Interviewer: The target is large ribosomal subunit protein eL30 from Desulfurococcaceae: MSTATVELVKAIQTLGKTGQYKIGFNQSKKLVMLGKAKAAVIAANAPPHVKRDLKYYAKLSNIPVIEFPGTNFELGALIGKPFGVSSMVIIDPGQSNILDLAREVSGNE

The starting binder is a nanobody: QLQLVESGGGLVQAGGSMRLSCAASRNLPVSLWGWHRQAPGKQRELVAKILLASTDYADSVKGRFTISRDNTKNTVYLQMNSLKVEDTAVYYCAAEDVLDGEQYWGQGTQVTVSS

Structure prediction before any mutation:
């Protein structure tokens, strides 16, 4: 187990409490394409087309993608939602270090 | 209030296998689970831990023990293979609920490995 997994989980909680984000594939895709998203987060069990398309649009918009190593319900729980979140985008990280972690996971190119 | 209950312990011959279970009394959507053990006269030591898909093991058990979880049952398992006499201990389940930061412990289950 890496320290990065614990840090990612804590960062997503802090994002949920102090930041701005939008949930769902269609909303995520739109905001990435409009240049309003700073990063995308995709659950491990997200449908293949969600993973494929959102990674593609994020690459075109030059933003990092965080592949969350848990299920959609686990991601939802971290941001205080009682339902599954297969994908989301970050608008404002708030007090979280989520964007710093996102660059580390994606690597600089 | 959260309770953790271990089960599956007992007597096993060296070289054998055993699976421990730890069930939580309520849903833990995101938790850092761990197995610890304490042999007679020794300090309690971490054996394995799991958070989401990420696992970690003590060097003494790598390749022989596997931690896993079943999200639908609020249960964590420890599969113990190629058991050695030095694996004899009381095994404790622990969980830290990420959402509230609280840590919980089970009462332990005895594992005895005979030569």
């Amino acid at each position: 187990m890496s320290t990065a997994t614990v840090e990612l989980v804590k960062a997503i909680q802090t994002l949920g409490k102090t930041g701005q984000y939008k949930i769902g594939f269609n909303q995520s895709k739109k905001l990435v394409m409009l240049g309003k998203a700073k990063a995308a987060v995709i659950a491990a069990n997200a449908p293949p087309h969600v993973k494929r398309d959102l990674k593609y649009y994020a690459k075109l918009s030059n933003i990092p993608v965080i592949e969350f190593p848990g299920t959609n319900f686990e991601l939802g729980a971290l941001i205080g939602k009682p339902f599954g979140v297969s994908s989301m985008v970050i608008i404002d990280p708030g007090q979280s270090n989520i964007l710093d972690l996102a660059r580390e996971v994606s690597g600089n190119e | 209030q959260l309770q953790l209950v271990e089960s599956g312990g007992g007597l096993v011959q060296a070289g054998g296998s055993m699976r421990l279970s730890c069930a939580a009394s309520r849903n833990l959507p995101v938790s850092l689970w761990g197995w610890h053990r304490q042999a007679p006269g020794k300090q309690r030591e971490l054996v394995a831990k799991i958070l989401l898909a990420s696992t970690d093991y003590a060097d003494s058990v790598k390749g022989r023990f596997t931690i896993s979880r079943d999200n639908t049952k609020n249960t964590v398992y420890l599969q113990m293979n190629s058991l050695k006499v030095e694996d004899t201990a009381v095994y404790y389940c622990a969980a830290e609920d990420v959402l509230d930061g609280e840590q919980y412990w089970g009462q332990g289950t005895q594992v005895t490995v005979s030569s």

Where do they meet?

Designer: Every structure and outcome here is predicted, not measured. Numbering is sequential along each chain, not by an antibody scheme.

The binder's CDR2 lies against target Thr5, Val6 and Val9 on a helix, and reaches target Phe68 and Pro69. In CDR3, Val98 meets target Val9 and Gln13. Leu99 and CDR1's Val30 cover target Leu78, while framework Arg69 forms a salt bridge with target Glu74.

Interviewer: Is L32Y/T55V/D56M likely to strengthen binding?

Designer: No, it probably weakens it. None of the original residues holds a steady target contact. Met56 now rests on target Met1 and Val55 grazes it, which doesn't explain the decline. The start remains the working design.

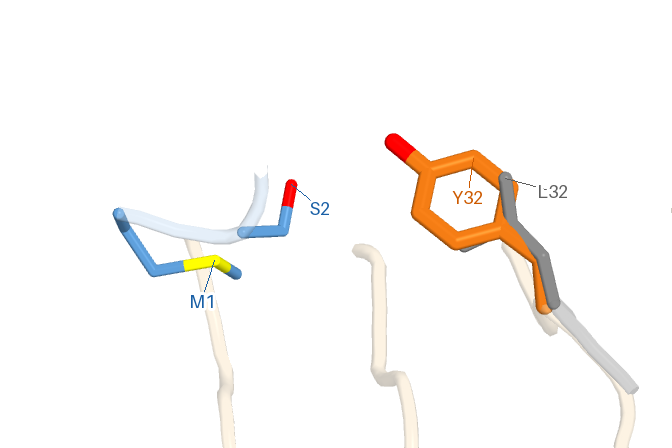
L32Y near target Met1 and Ser2, with the old side chain gray, the new one orange and target residues blue. These views use one predicted model apiece and draw its polar contacts as dashes; only those that persist from model to model count as bonds in the text.

Interviewer: Explain what A53R/S54L/T55L does to binding.

Designer: It is predicted to impair binding severely. Ala53 had a backbone hydrogen bond with target Pro69, and Ser54 bonded to the backbone of target Ser2. The variant cannot be placed reliably; the larger side chains may crowd this loop.

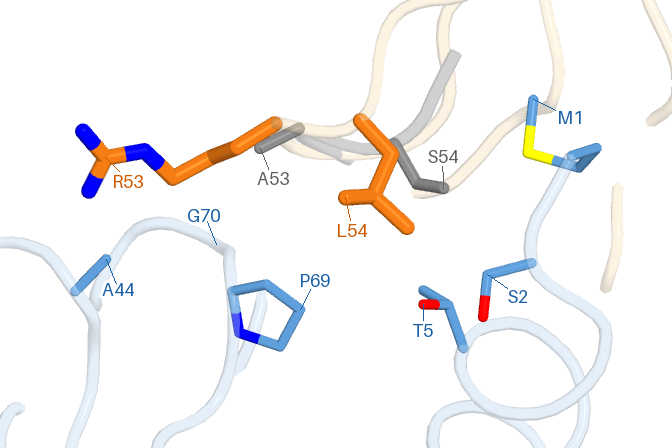
S54L and A53R near target Ser2, Thr5 and Pro69.

Interviewer: After A53G/V98M/Q103S, how well does this binder bind?

Designer: Probably better than before, so this becomes the working design. Gly53 keeps the bond to target Pro69. Met98, like valine, touches target Val9 and bonds through its backbone to target Gln13, while position 103 stays out of contact. Ser54 switches its hydrogen bond from target Ser2 to Thr5. Flexible methionine may fit better, but no single change can be credited.

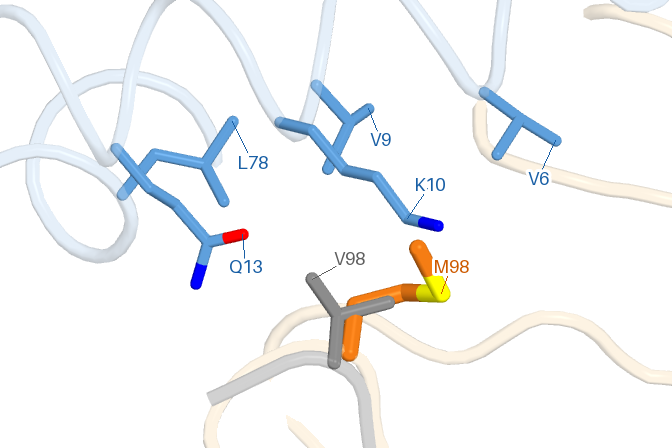
V98M near target Val9, Lys10 and Gln13.

Interviewer: How does L51M/M98H look for binding?

Designer: Very poor; predicted binding deteriorates sharply, with no dependable structure. Leu51 had nestled against target Met1, Thr5, Val6 and Val9, and Met98 also touched that valine. Losing leucine's branched shape or adding polar histidine could disturb this largely nonpolar patch.

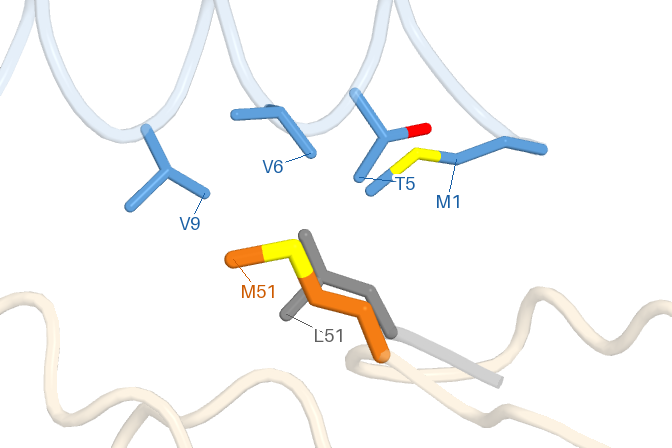
L51M near target Met1, Thr5, Val6 and Val9.

Interviewer: Is binding preserved, improved or reduced following L52F/D100T?

Designer: Preserved, in the prediction. Phe52 keeps leucine's contacts with target Phe68, Pro69, Gly70 and Glu74 and adds target Thr5 and Val9, without evident benefit. Position 100 remains off the target. Neither change is kept.

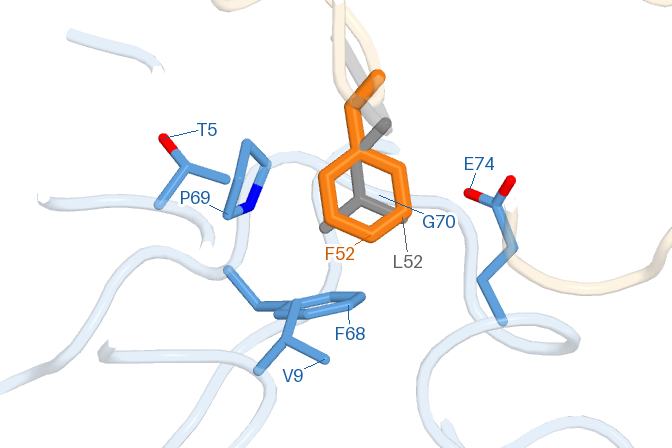
L52F near target Val9, Phe68, Pro69 and Glu74.

Interviewer: Is D100T alone likely to strengthen binding?

Designer: No, it is probably neutral, and it is dropped. Neither aspartate nor threonine steadily touches the target, so this CDR3 charge seems dispensable.

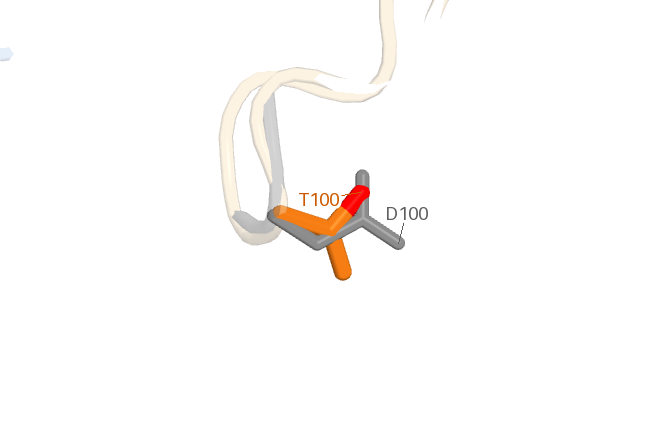
D100T, with no target residue close enough to draw.

Interviewer: Explain what P29D/I50E/L51G does to binding.

Designer: It is expected to impair binding. Asp29, like proline, only brushes target Glu74 and Ala77, and Glu50 loses a faint touch on target Met1. Gly51 gives up all of leucine's packing. Leu52 gains target Met1 but leaves Pro69 and Glu74, and Ser54 loses its bond to target Thr5, suggesting a loosened CDR2.

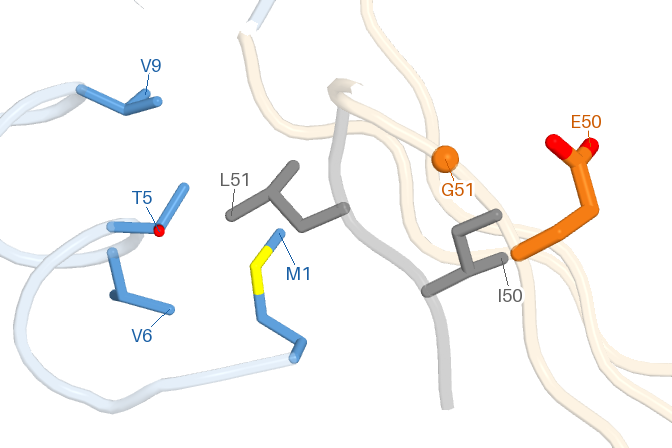
L51G and I50E near target Met1, Thr5, Val6 and Val9.

Interviewer: After I50L/L51Y/G53S, how well does it bind?

Designer: Probably far less well than before, and its placement is uncertain. Tyrosine may be too bulky for Leu51's spot on the target helix, though the other changes, beside target Met1 and Pro69, could contribute.

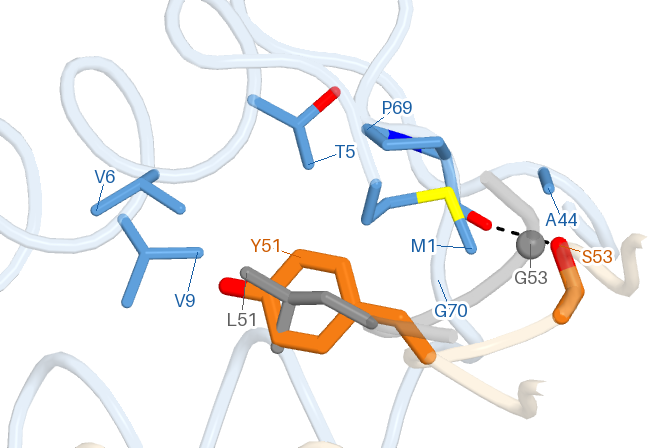
L51Y and G53S near target Thr5, Val6, Val9 and Pro69.

Interviewer: How does L32W/L51F/S54G look?

Designer: Poor; modelled binding falls greatly and the binder shifts. Trp32 loses leucine's contact with target Met1. Phe51 and Gly54 merely skim that residue and leave the target helix. CDR1 picks up target Phe73, but Val30 releases target Glu74 and Leu78.

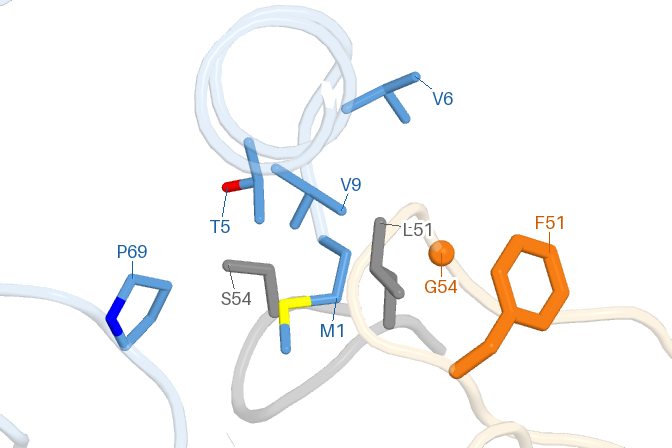
L51F and S54G near target Met1, Thr5 and Pro69.

Interviewer: Is binding preserved, improved or reduced following L51M/L52I/G53F?

Designer: Greatly reduced, by prediction. These neighbors had spanned the target from its first helix to the Pro69 loop. Reshaping them together may spoil that fit, but there is no trustworthy structure to show how.

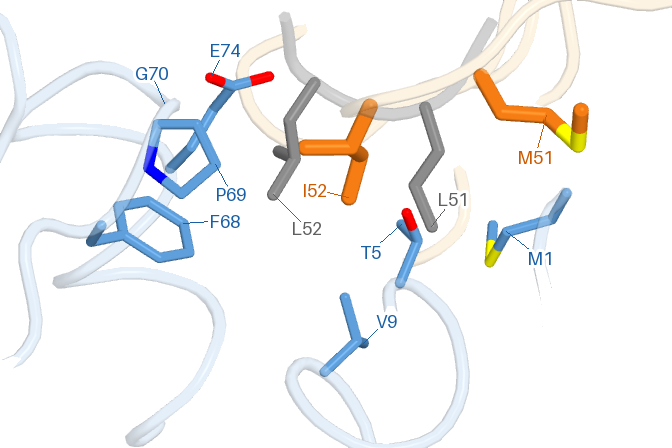
L52I and L51M near target Thr5, Val9, Phe68 and Pro69.

Interviewer: Is I50D/L52Y likely to strengthen binding?

Designer: No, it probably weakens it badly, leaving no clear bound arrangement. Ile50 had only grazed target Met1, while Leu52 lay against target Phe68 and Pro69. Aspartate might unsettle CDR2, or tyrosine's hydroxyl might be buried without a partner.

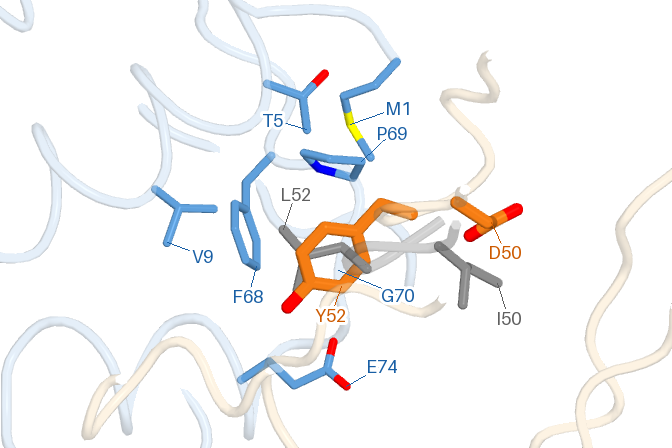
L52Y and I50D near target Met1, Phe68, Pro69 and Glu74.

Interviewer: Explain what L51F does by itself.

Designer: It strongly impairs predicted binding. The ring touches the same target residues as leucine, but Ser54 loses both its packing and its hydrogen bond with target Thr5. The extra bulk seems to fit only at a neighbor's expense.

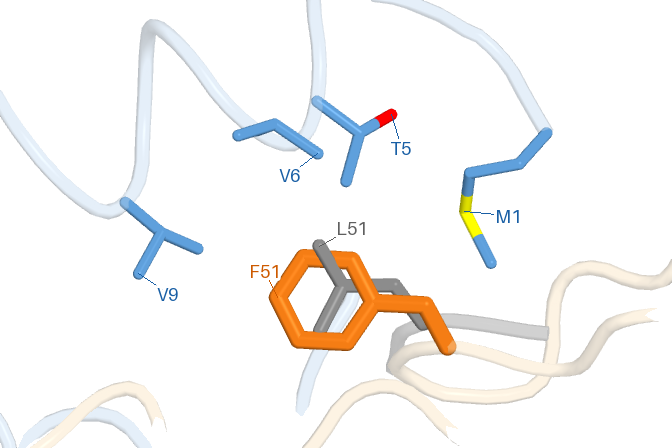
L51F near target Met1, Thr5, Val6 and Val9.

Interviewer: After K49Y/M98Y, how well does it bind?

Designer: Probably much less well. Tyr49 adds a hydrogen bond to target Met1's backbone and touches target Ser2, while Tyr98 adds target Lys10. However, Leu99 comes off target Leu78. The rings may displace packing that matters more than their new contacts.

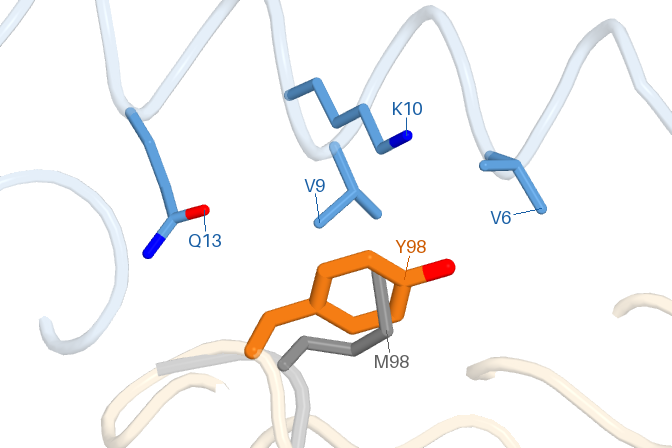
M98Y near target Val6, Val9, Lys10 and Gln13.

Interviewer: How does P29R/L51P look?

Designer: Very poor; computed binding drops steeply, with no credible placement. Pro29 had little contact with target Glu74 and Ala77. Proline at 51 removes leucine's reach toward the target helix and constrains the backbone, a plausible cause that this pair cannot isolate.

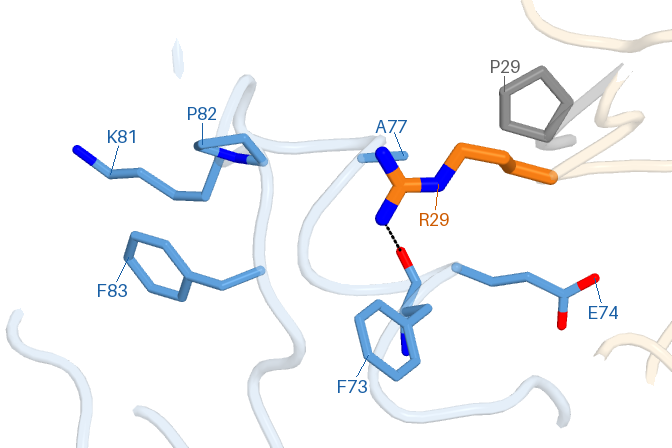
P29R near target Phe73, Glu74 and Ala77.

Interviewer: Is binding preserved, improved or reduced following K49Q/S54V?

Designer: Improved, in the prediction, and both changes join the working design. Gln49 keeps lysine's packing against target Met1 and adds a hydrogen bond to its backbone. Val54 trades serine's bond with target Thr5 for nonpolar contact with target Thr5 and Pro69. Either or both could account for the gain.

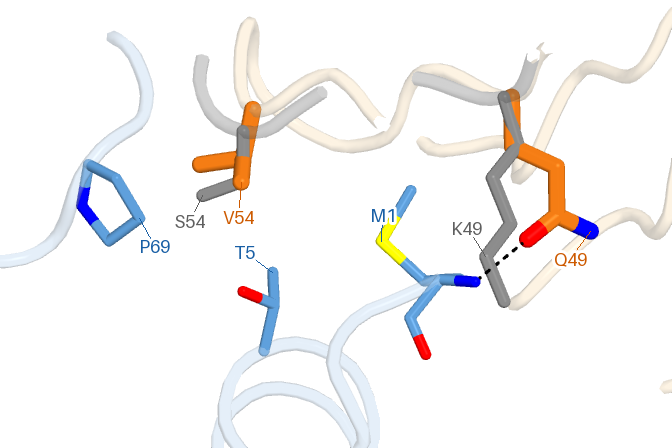
S54V and K49Q near target Met1, Thr5 and Pro69.

Interviewer: Is G53A likely to strengthen binding?

Designer: Yes, likely, and it is carried forward. In the working design Gly53 no longer holds the target steadily, and alanine restores the backbone bond with target Pro69. Being less flexible, it may keep the loop aligned.

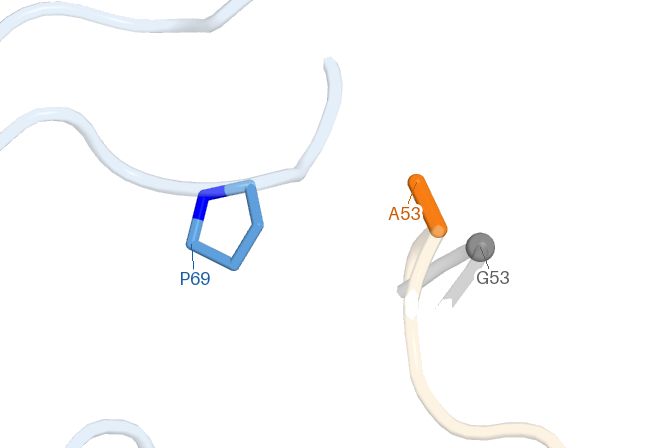
G53A near target Pro69.

Interviewer: Explain what L52F does in this setting.

Designer: It is predicted to impair binding. The ring again adds target Thr5 and Val9, but now Ala53 loses its bond to target Pro69 and Val54 leaves target Thr5. The revised loop may have less room for a ring it tolerated earlier.

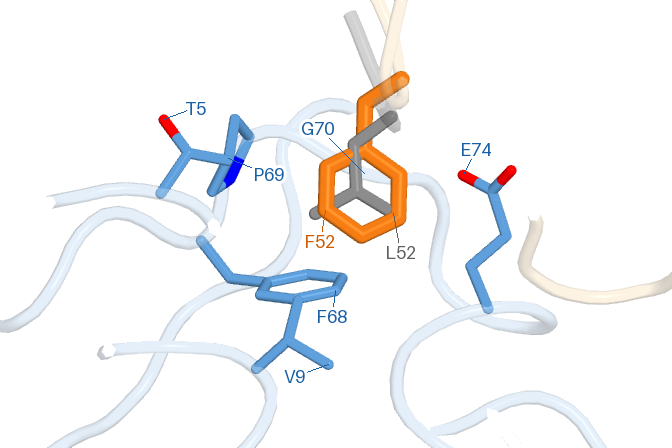
L52F near target Thr5, Val9, Phe68 and Pro69.

Interviewer: After L51G/L52F, how well does it bind?

Designer: Probably far less well, and no reliable complex emerges. Glycine removes the side chain that lay on target Met1, Thr5 and Val6, and a larger neighbor apparently cannot compensate.

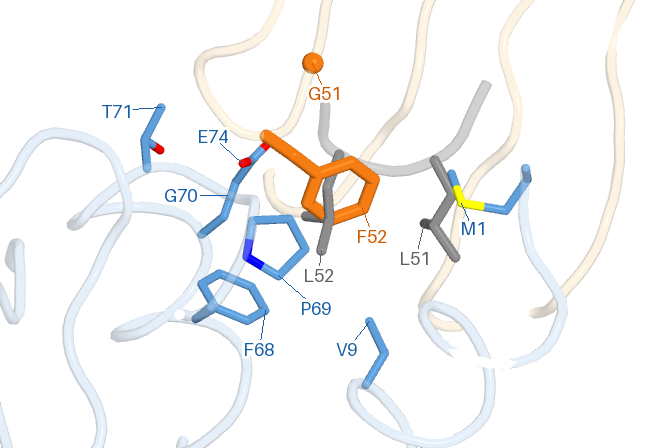
L52F and L51G near target Met1, Val9, Phe68 and Pro69.

Interviewer: Which design comes out best overall?

Designer: The one carrying K49Q/S54V/V98M/Q103S, with alanine back at 53, which is predicted to bind far better than the start: QLQLVESGGGLVQAGGSMRLSCAASRNLPVSLWGWHRQAPGKQRELVAQILLAVTDYADSVKGRFTISRDNTKNTVYLQMNSLKVEDTAVYYCAAEDMLDGESYWGQGTQVTVSS

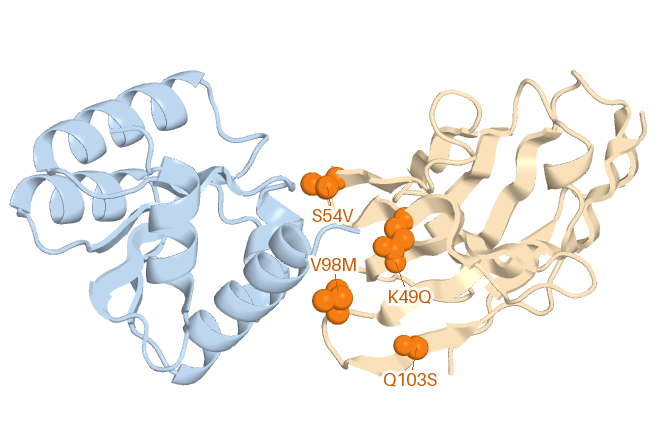
The final complex, with the target pale blue, the binder pale orange and side chains that differ from the start as orange spheres.

Interviewer: What does this target want from a binder?

Designer: The predictions favor a compact, mostly nonpolar CDR2: Leu51 on target Met1, Thr5 and Val6, Leu52 beside target Phe68 and Pro69, and small Ala53 bonding to that proline's backbone. They also favor Gln49 and Val54 as a pair, supplying a hydrogen bond to target Met1 and packing against target Thr5 and Pro69.

Around that core, the best model has Met98 along target Val9 and Lys10, aliphatic Val30 and Leu99 on target Leu78, and positive Arg69 opposite target Glu74, although Val30, Leu99 and Arg69 are never varied.

The predictions disfavor every variant that replaces Leu51, as well as phenylalanine at 52 in the final loop and paired tyrosines at 49 and 98. Extra contacts from larger side chains seem not to pay when neighboring residues lose theirs.